Sequence edits in a minibinder for a nucleoside diphosphate kinase regulator

The target was the nucleoside diphosphate kinase regulator from Alphaproteobacteria.

Target sequence: MTTSKDGEKPMIHVLDSEADALYELAMSIEERSPDVAGKLFEELDRAQMMVADDLPSDVITMQSEVEFVDERSGCRRKVELVWPRDANLDQNRLSVLTLVGAGLIGLKAGSSINWPDRSGKERFLRIIEVRQPGRDRAA

Starting binder sequence: SIKKRLKKILKKFFKNFIKEIEKAKKEGDEDVLESTINWYYDVADVVSEKAQKLFEEYLKEVLS

Predicted starting complex, target first:
């Protein structure tokens, strides 16, 4: 049974239908972006795979809308997690092939990810809200 | 001037980043400034290399 202690990562859940594509993406960028590829491999290797009917609606998948906050600065950002071809800075479409995007997949609201800056100073992003535009309309 | 022209081009591509950086500098908020710059480096790959180079020149001036 997983524990929620400081320093331990929460259990992540990944759509079975997306897992192969995520692995293939990670392999395709391993040489040019080993940090991102490694992050994706690490998360996919520990993930519990689920089918869509069983996946909780607050778990981040591709095309989820995610709001998060940088806990040190209080900066909030709202993004849609997308495949790399759909990335768009002006529309806040964040590629899964970014360190933040790779870190978000499979987590849910209330979780945090480690987001160190380029000088090595620790920062954490806390997930505030997750929405699934096509599935969030129920009830 | 070159500085004026660069700012117009950057405003078209990096409008929100520039607003956040200038606000953080005015308020002396180094944590927000660093958060915004860190976010830029995470997401900038989708923008042309020419635009990235221009924005990074702007950053050098702002941070100097």
């Amino acid at each position: 049974m997983t524990t929620s202690k400081d320093g331990e990562k929460p259990m992540i859940h990944v759509l079975d239908s997306e897992a192969d594509a995520l692995y293939e993406l990670a392999m395709s960028i391993e040489e040019r972006s080993p940090d991102v590829a490694g992050k994706l491999f690490e998360e996919l290797d520990r993930a519990q795979m689920m089918v869509a009917d069983d996946l909780p609606s607050d778990v981040i998948t591709m095309q989820s809308e995610v709001e998060f906050v940088d806990e040190r600065s209080g900066c909030r950002r709202k993004v849609e997690l997308v495949w790399p071809r759909d990335a768009n800075l002006d529309q806040n479409r964040l590629s899964v092939l970014t360190l933040v995007g790779a870190g978000l997949i499979g987590l849910k609201a209330g979780s945090s990810i480690n987001w160190p800056d380029r000088s090595g100073k620790e920062r954490f992003l806390r997930i505030i809200e997750v929405r699934q535009p096509g599935r969030d309309r129920a009830a | 001037s070159i500085k004026k022209r660069l700012k117009k081009i950057l405003k078209k591509f990096f409008k929100n980043f520039i607003k956040e950086i200038e606000k953080a500098k005015k308020e002396g908020d180094e944590d927000v400034l660093e958060s915004t710059i860190n976010w830029y480096y995470d997401v900038a790959d989708v923008v042309s290399e020419k635009a990235q180079k221009l924005f990074e020149e702007y950053l050098k001036e702002v941070l100097s």

All structures and binding outcomes here were computed predictions, not experimental measurements.

1. D31W, V32H and N38M were made in the starting binder, the first parent (the best design so far). D31 had touched target R72 and S73, V32 target C75, and N38 target W115 and D117. According to the structural model, the edits decreased binding, and the parent was kept. No reliable pose emerged; the larger side chains may have crowded this end of the interface.

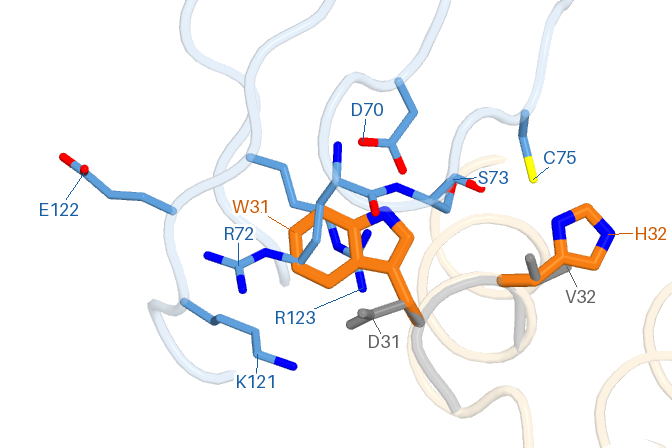
D31W and V32H overlaid on the parent's pose near target R72, S73 and C75, with old side chains gray, new ones orange and target residues blue. Here and below, any dashes link polar atoms that lie close in one sampled model; the text goes by what most predictions agree on, which may be fewer bonds.

2. E34D, W39T and D42F altered the same helix. E34 had formed salt bridges with target K121 and R123, W39 had lain against target F68, R77, V79, L94, V100 and W115, and D42 had hydrogen-bonded to W115. With these edits, predicted affinity was lower. The variant could not be placed confidently, plausibly because threonine could not cover the largely hydrophobic surface beneath the tryptophan.

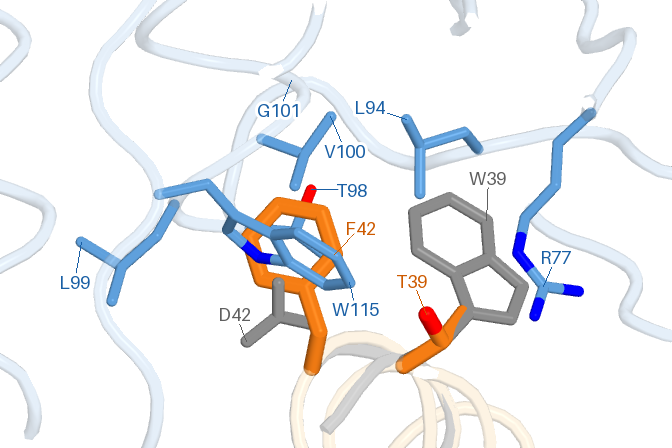
D42F and W39T overlaid on the parent's pose near target L94, V100 and W115.

3. S35F replaced a serine hydrogen-bonded to target D70, and W39G removed the broadly packed tryptophan. When the pair was tried, modelled binding dropped. The pose was again uncertain. Glycine offers no side chain and favors helices poorly, so W39G could have sufficed, leaving the effect of S35F unknown.

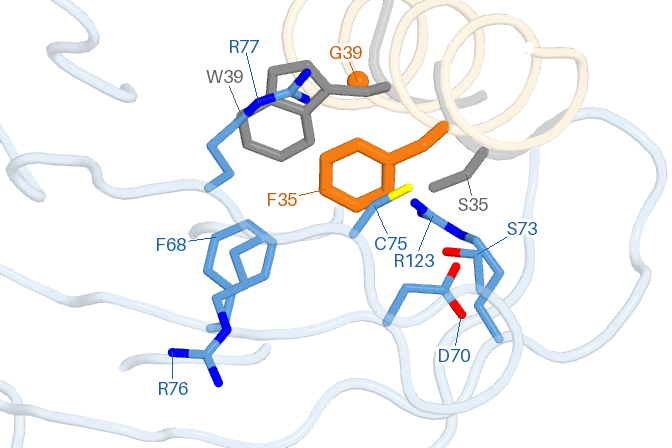
S35F and W39G beside target F68, D70, C75 and R77.

4. L10N changed a loop residue with no stable target contact, and V46S one that had rested on target A87. The model predicted increased binding, and the variant became the parent. N10 grazed target D90 and S46 met target L89. Binder K12 and F13 also engaged this target loop, F13 through a backbone hydrogen bond to D90. That added grip may have outweighed the loss of binder E34's bridge to target R123 and N38's packing on target W115 and D117.

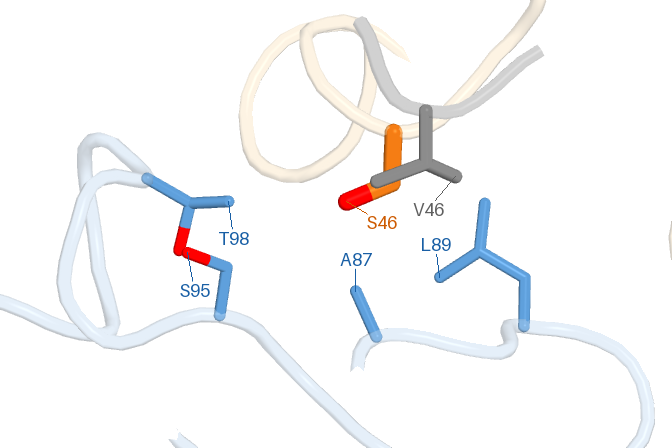
V46S beside target A87 and L89.

5. E20V replaced the salt-bridge partner of target R77, and S35N a serine that had hydrogen-bonded to target D70 and S73 and touched C75. Once both were present, expected affinity was much lower. No dependable pose remained. Valine cannot pair with arginine, which offered one explanation, although the edits were not separated.

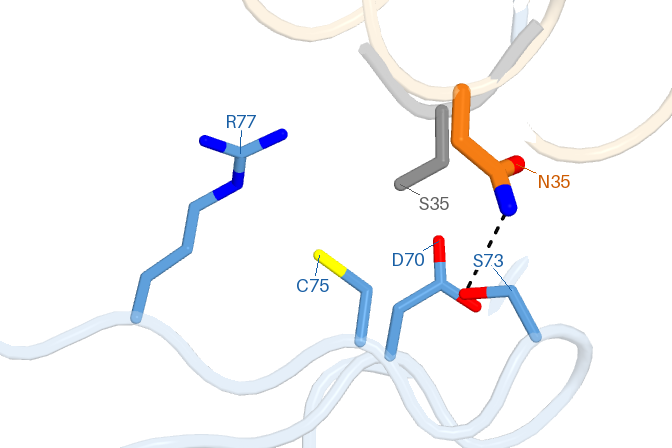
S35N beside target D70, S73 and C75.

6. F17L and K19E changed residues with no lasting target contact, while D31Q changed the neighbor of target R72 and S73. Binding rose in the model, and this design became the parent. Q31 kept the same neighbors, and L17 and E19 stayed unengaged. Binder K11 gained a backbone hydrogen bond to target D90, while W39 lost target V100. The edited residues' own contacts did not explain the gain.

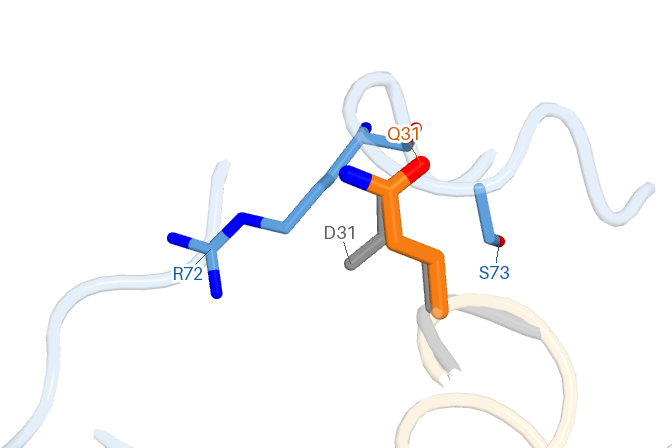
D31Q beside target R72 and S73.

7. N10A and Q31M followed. N10 had brushed target L89 and D90, and Q31 had packed against target R72 and S73. According to the model, binding decreased sharply, and no credible pose was found. Both edits removed amides, so a loop-shaping asparagine or a polar partner for the target's R72 loop may have been missed.

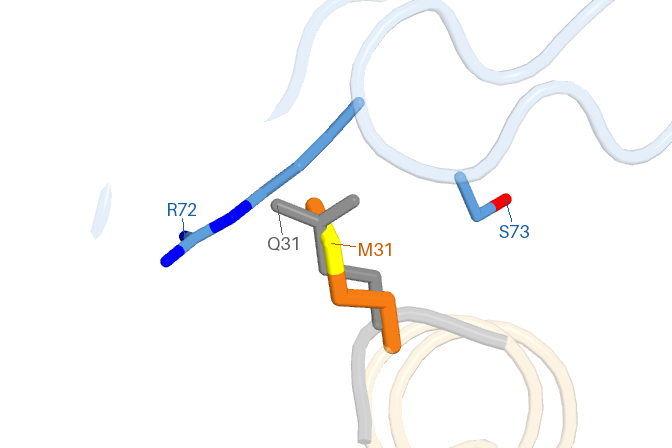
Q31M beside target R72 and S73.

8. F13L and V43P changed two residues packed on target L89; V43 had also touched target L94. With both in place, predicted affinity was far lower. The complex had no trustworthy pose. Proline lacks the backbone NH that a helix needs and probably distorted the main binding helix, though losing the F13 ring could have contributed.

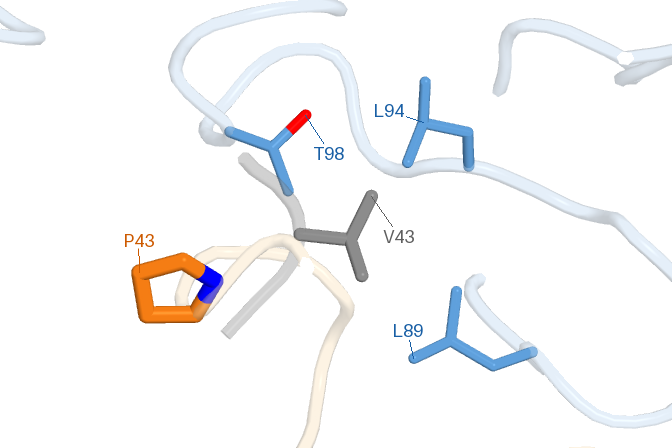
V43P overlaid on the parent's pose near target L89 and L94.

9. D42Y and V43K were combined. D42 had contacted target L99 and V100 and bridged to R123, while V43 had covered target L89 and L94. Modelled binding dropped. Y42 hydrogen-bonded to target T98 and packed on W115, and K43 reached target N92 but left L94. Binder K11 and K12 lost their backbone bonds to target D90, perhaps because the bulkier pair unseated that loop.

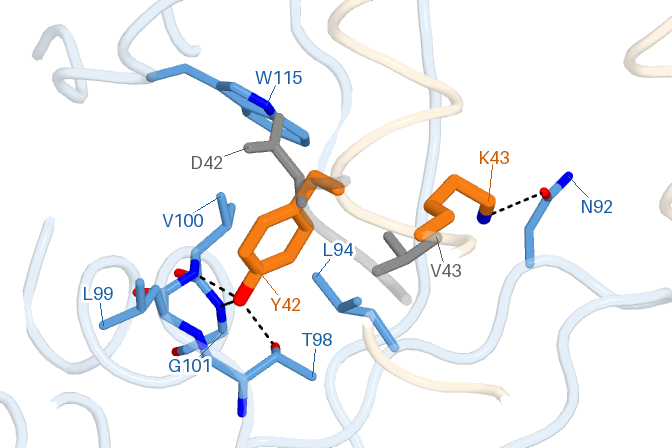
D42Y and V43K near target N92, L94, T98 and W115.

10. K11E changed a residue whose backbone bonded to target D90, and E56P one that had only skimmed target R118. The model left binding about unaffected, and the parent was retained. E11 preserved the bond, as suited a contact made by the main chain. P56 made no consistent contact, apparently at little cost.

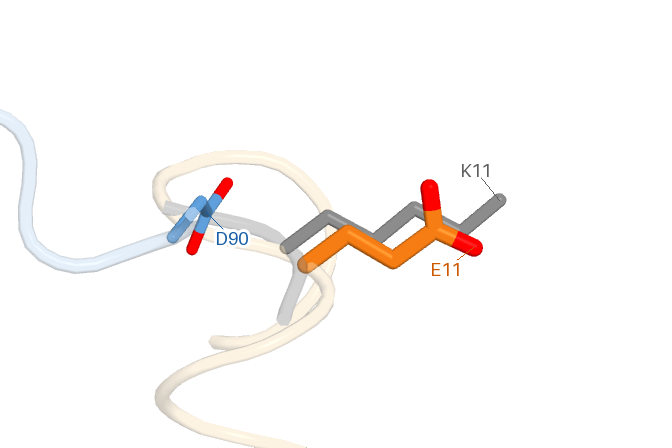
K11E beside target D90.

11. E20Q and E34K replaced glutamates paired with target R77 and K121, respectively. Once they were introduced, predicted affinity was lower. Q20 still hydrogen-bonded to R77, but K34 found no regular partner. Weakening one ion pair and reversing the charge of another probably suited these basic target residues poorly.

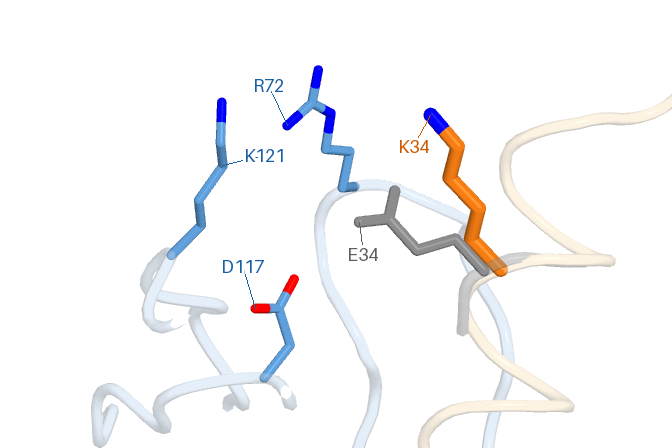
E34K near target D117 and K121.

12. V43A shortened the residue on target L89 and L94, and S46Q lengthened another on L89. Binding held roughly steady in the model, and the parent stayed. A43 retained only L89, whereas Q46 spread over target A87, L89, L94, S95 and T98 and bonded to the backbone of R93 and S95. Its gains may have offset the smaller alanine.

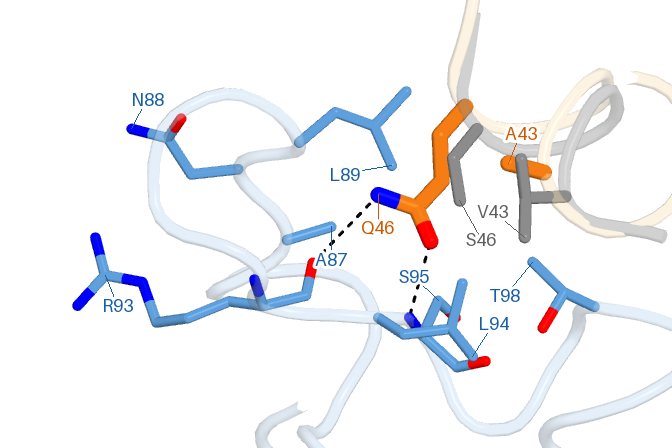
S46Q and V43A near target L89, R93, L94 and S95.

13. Y41F removed a hydroxyl from a residue hydrogen-bonded to target R118, and S46V restored valine beside target L89. According to the model, binding decreased. Both residues kept their packing, but the bond to R118 disappeared. That loss was a plausible cause, as was a preference for a polar residue at binder position 46.

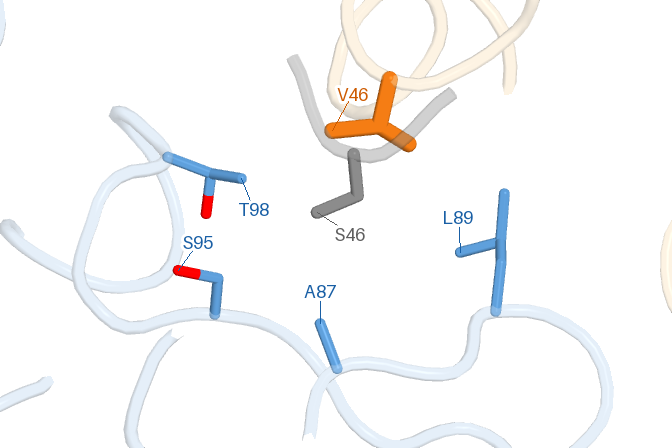
S46V beside target A87 and L89.

14. Q31N shortened the amide beside target R72 and S73, and S35F replaced the serine bonded to target D70 and S73. With these edits, predicted affinity was higher, and the variant became the parent. N31 hydrogen-bonded to the backbone of R72 and, through its own backbone, to target R123. F35 packed on target D70, C75, R77 and W115, while binder E34 switched from target K121 to R123. The ring may have filled space that serine left open, although N31 could have shared the credit. The loss in trial 3 thus pointed more toward W39G.

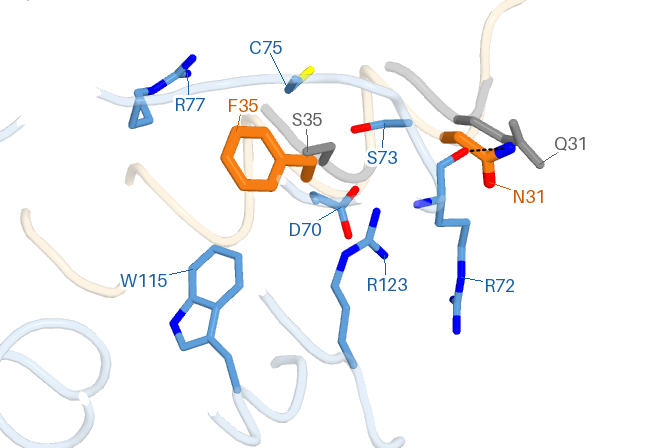
S35F and Q31N near target R72, C75, R77 and W115.

15. K11L and F13Y changed residues whose backbones bonded to target D90, and N38H one that had packed on target W115 and D117 and bonded to the R118 backbone. Modelled binding dropped steeply. L11 lost its bond, Y13 kept its contacts, and H38 bonded to the backbone of target P116 instead. Binder D45 lost its bridge to target R32 and S46 left target L89, suggesting a shifted helix, though no single edit could be blamed.

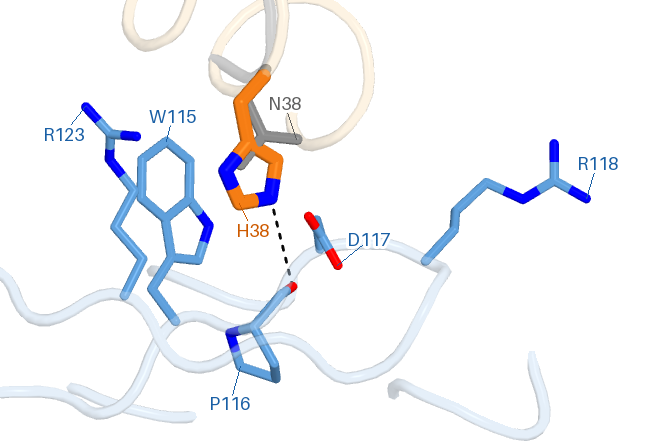
N38H near target W115, P116, D117 and R118.

16. F13V, E20W and F35V replaced the ring on target L89, the charge paired with target R77, and the ring against target C75 and W115. The model predicted a large decrease in binding and gave no convincing pose. Valine probably covered too little at either aromatic site, and tryptophan could not sustain the salt bridge.

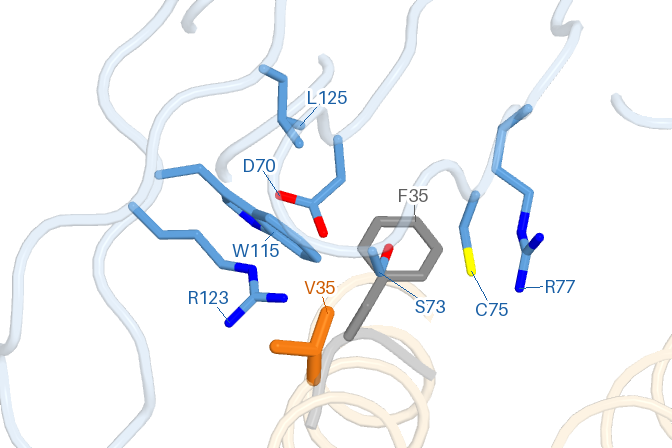
F35V overlaid on the parent's pose near target C75, R77 and W115.

17. F35Y, W39F and D42S changed the central residues packed around target W115; D42 had also hydrogen-bonded to W115 and the backbone of target L99 and V100. With all three, expected affinity was much lower. Y35 added a bond to target R77, but F39 no longer reached target F68 or V100, and S42 lost the bonds to V100 and W115. The smaller residues likely gave up more than the hydroxyl supplied.

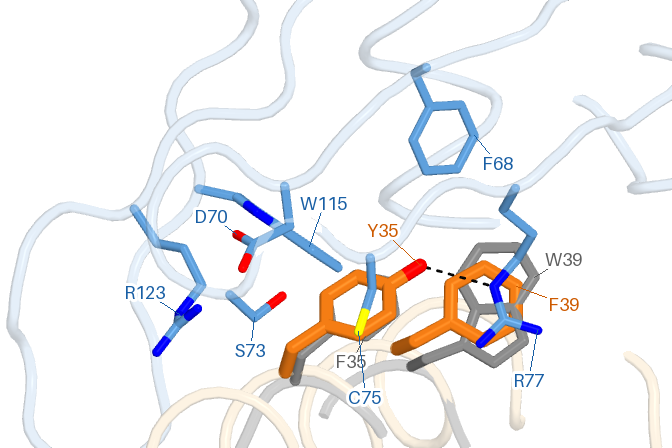
F35Y and W39F near target F68, R77 and W115.

18. N10E, V32Q and F35W changed residues lying, respectively, near target D90, on target C75, and across target C75, R77 and W115. Binding fell markedly in the model. E10 placed a negative charge beside D90, and Q32 kept C75. W35 reached target F68, R76 and L125 but left W115, while binder N31 lost its hydrogen bonds. Charge repulsion and an oversized ring were both possible causes.

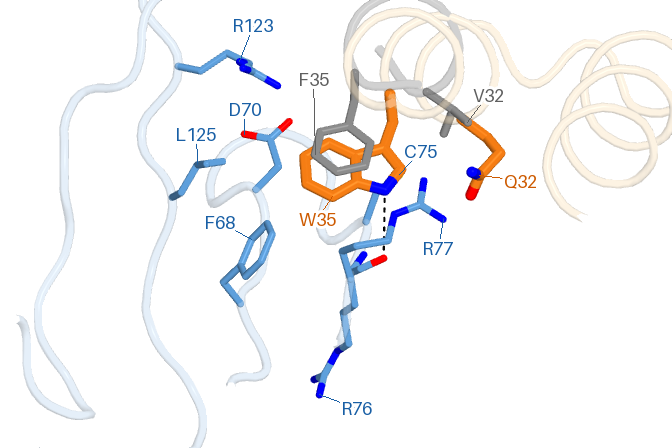
F35W and V32Q near target F68, C75, R76 and L125.

19. F35L, V43A and D45W replaced the ring beside target W115, the valine on target L89, and the salt-bridge partner of target R32. According to the model, binding decreased greatly, with no reliable pose. V43A had been tolerated alongside S46Q, so the lost ring or ion pair seemed likelier causes, although Q46 was absent here.

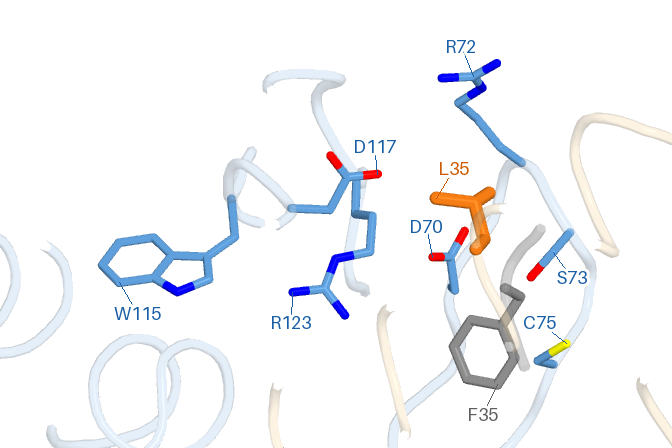
F35L near target D70, C75 and W115.

The best design came from trial 14 and carried L10N, F17L, K19E, D31N, S35F and V46S relative to the start. Its predicted binding was far better than the starting binder's, and its interface was modelled with confidence.

Final binder sequence: SIKKRLKKINKKFFKNLIEEIEKAKKEGDENVLEFTINWYYDVADSVSEKAQKLFEEYLKEVLS

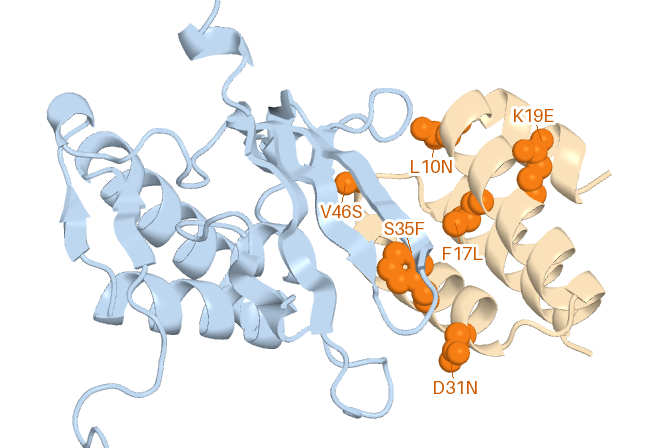
The final complex, with the target pale blue, the binder pale orange and side chains that differ from the start shown as orange spheres.

Because edits always came in groups, preferences at single positions remained inferences. The predictions favored an aromatic center, with binder F35 against target C75, R77 and W115, and W39 over target F68, L94, V100 and W115. Around it they favored polar residues: N31 at the target's R72 loop, N38 and Y41 by target R118, and D42 bonded to target W115 and the L99–V100 backbone. Acidic E20, E34 and D45 matched target R77, R123 and R32. At the target's L89–D90 loop, the favored binder offered backbone hydrogen bonds from residues 11–13, packing from F13 and V43, a neutral N10, and a polar residue at 46.

The predictions disfavored variants that shrank W39, replaced F35, removed the acidic partners, put large nonpolar groups at position 31 or an acidic side chain at 10 beside target D90, or placed proline or glycine within the main binding helix.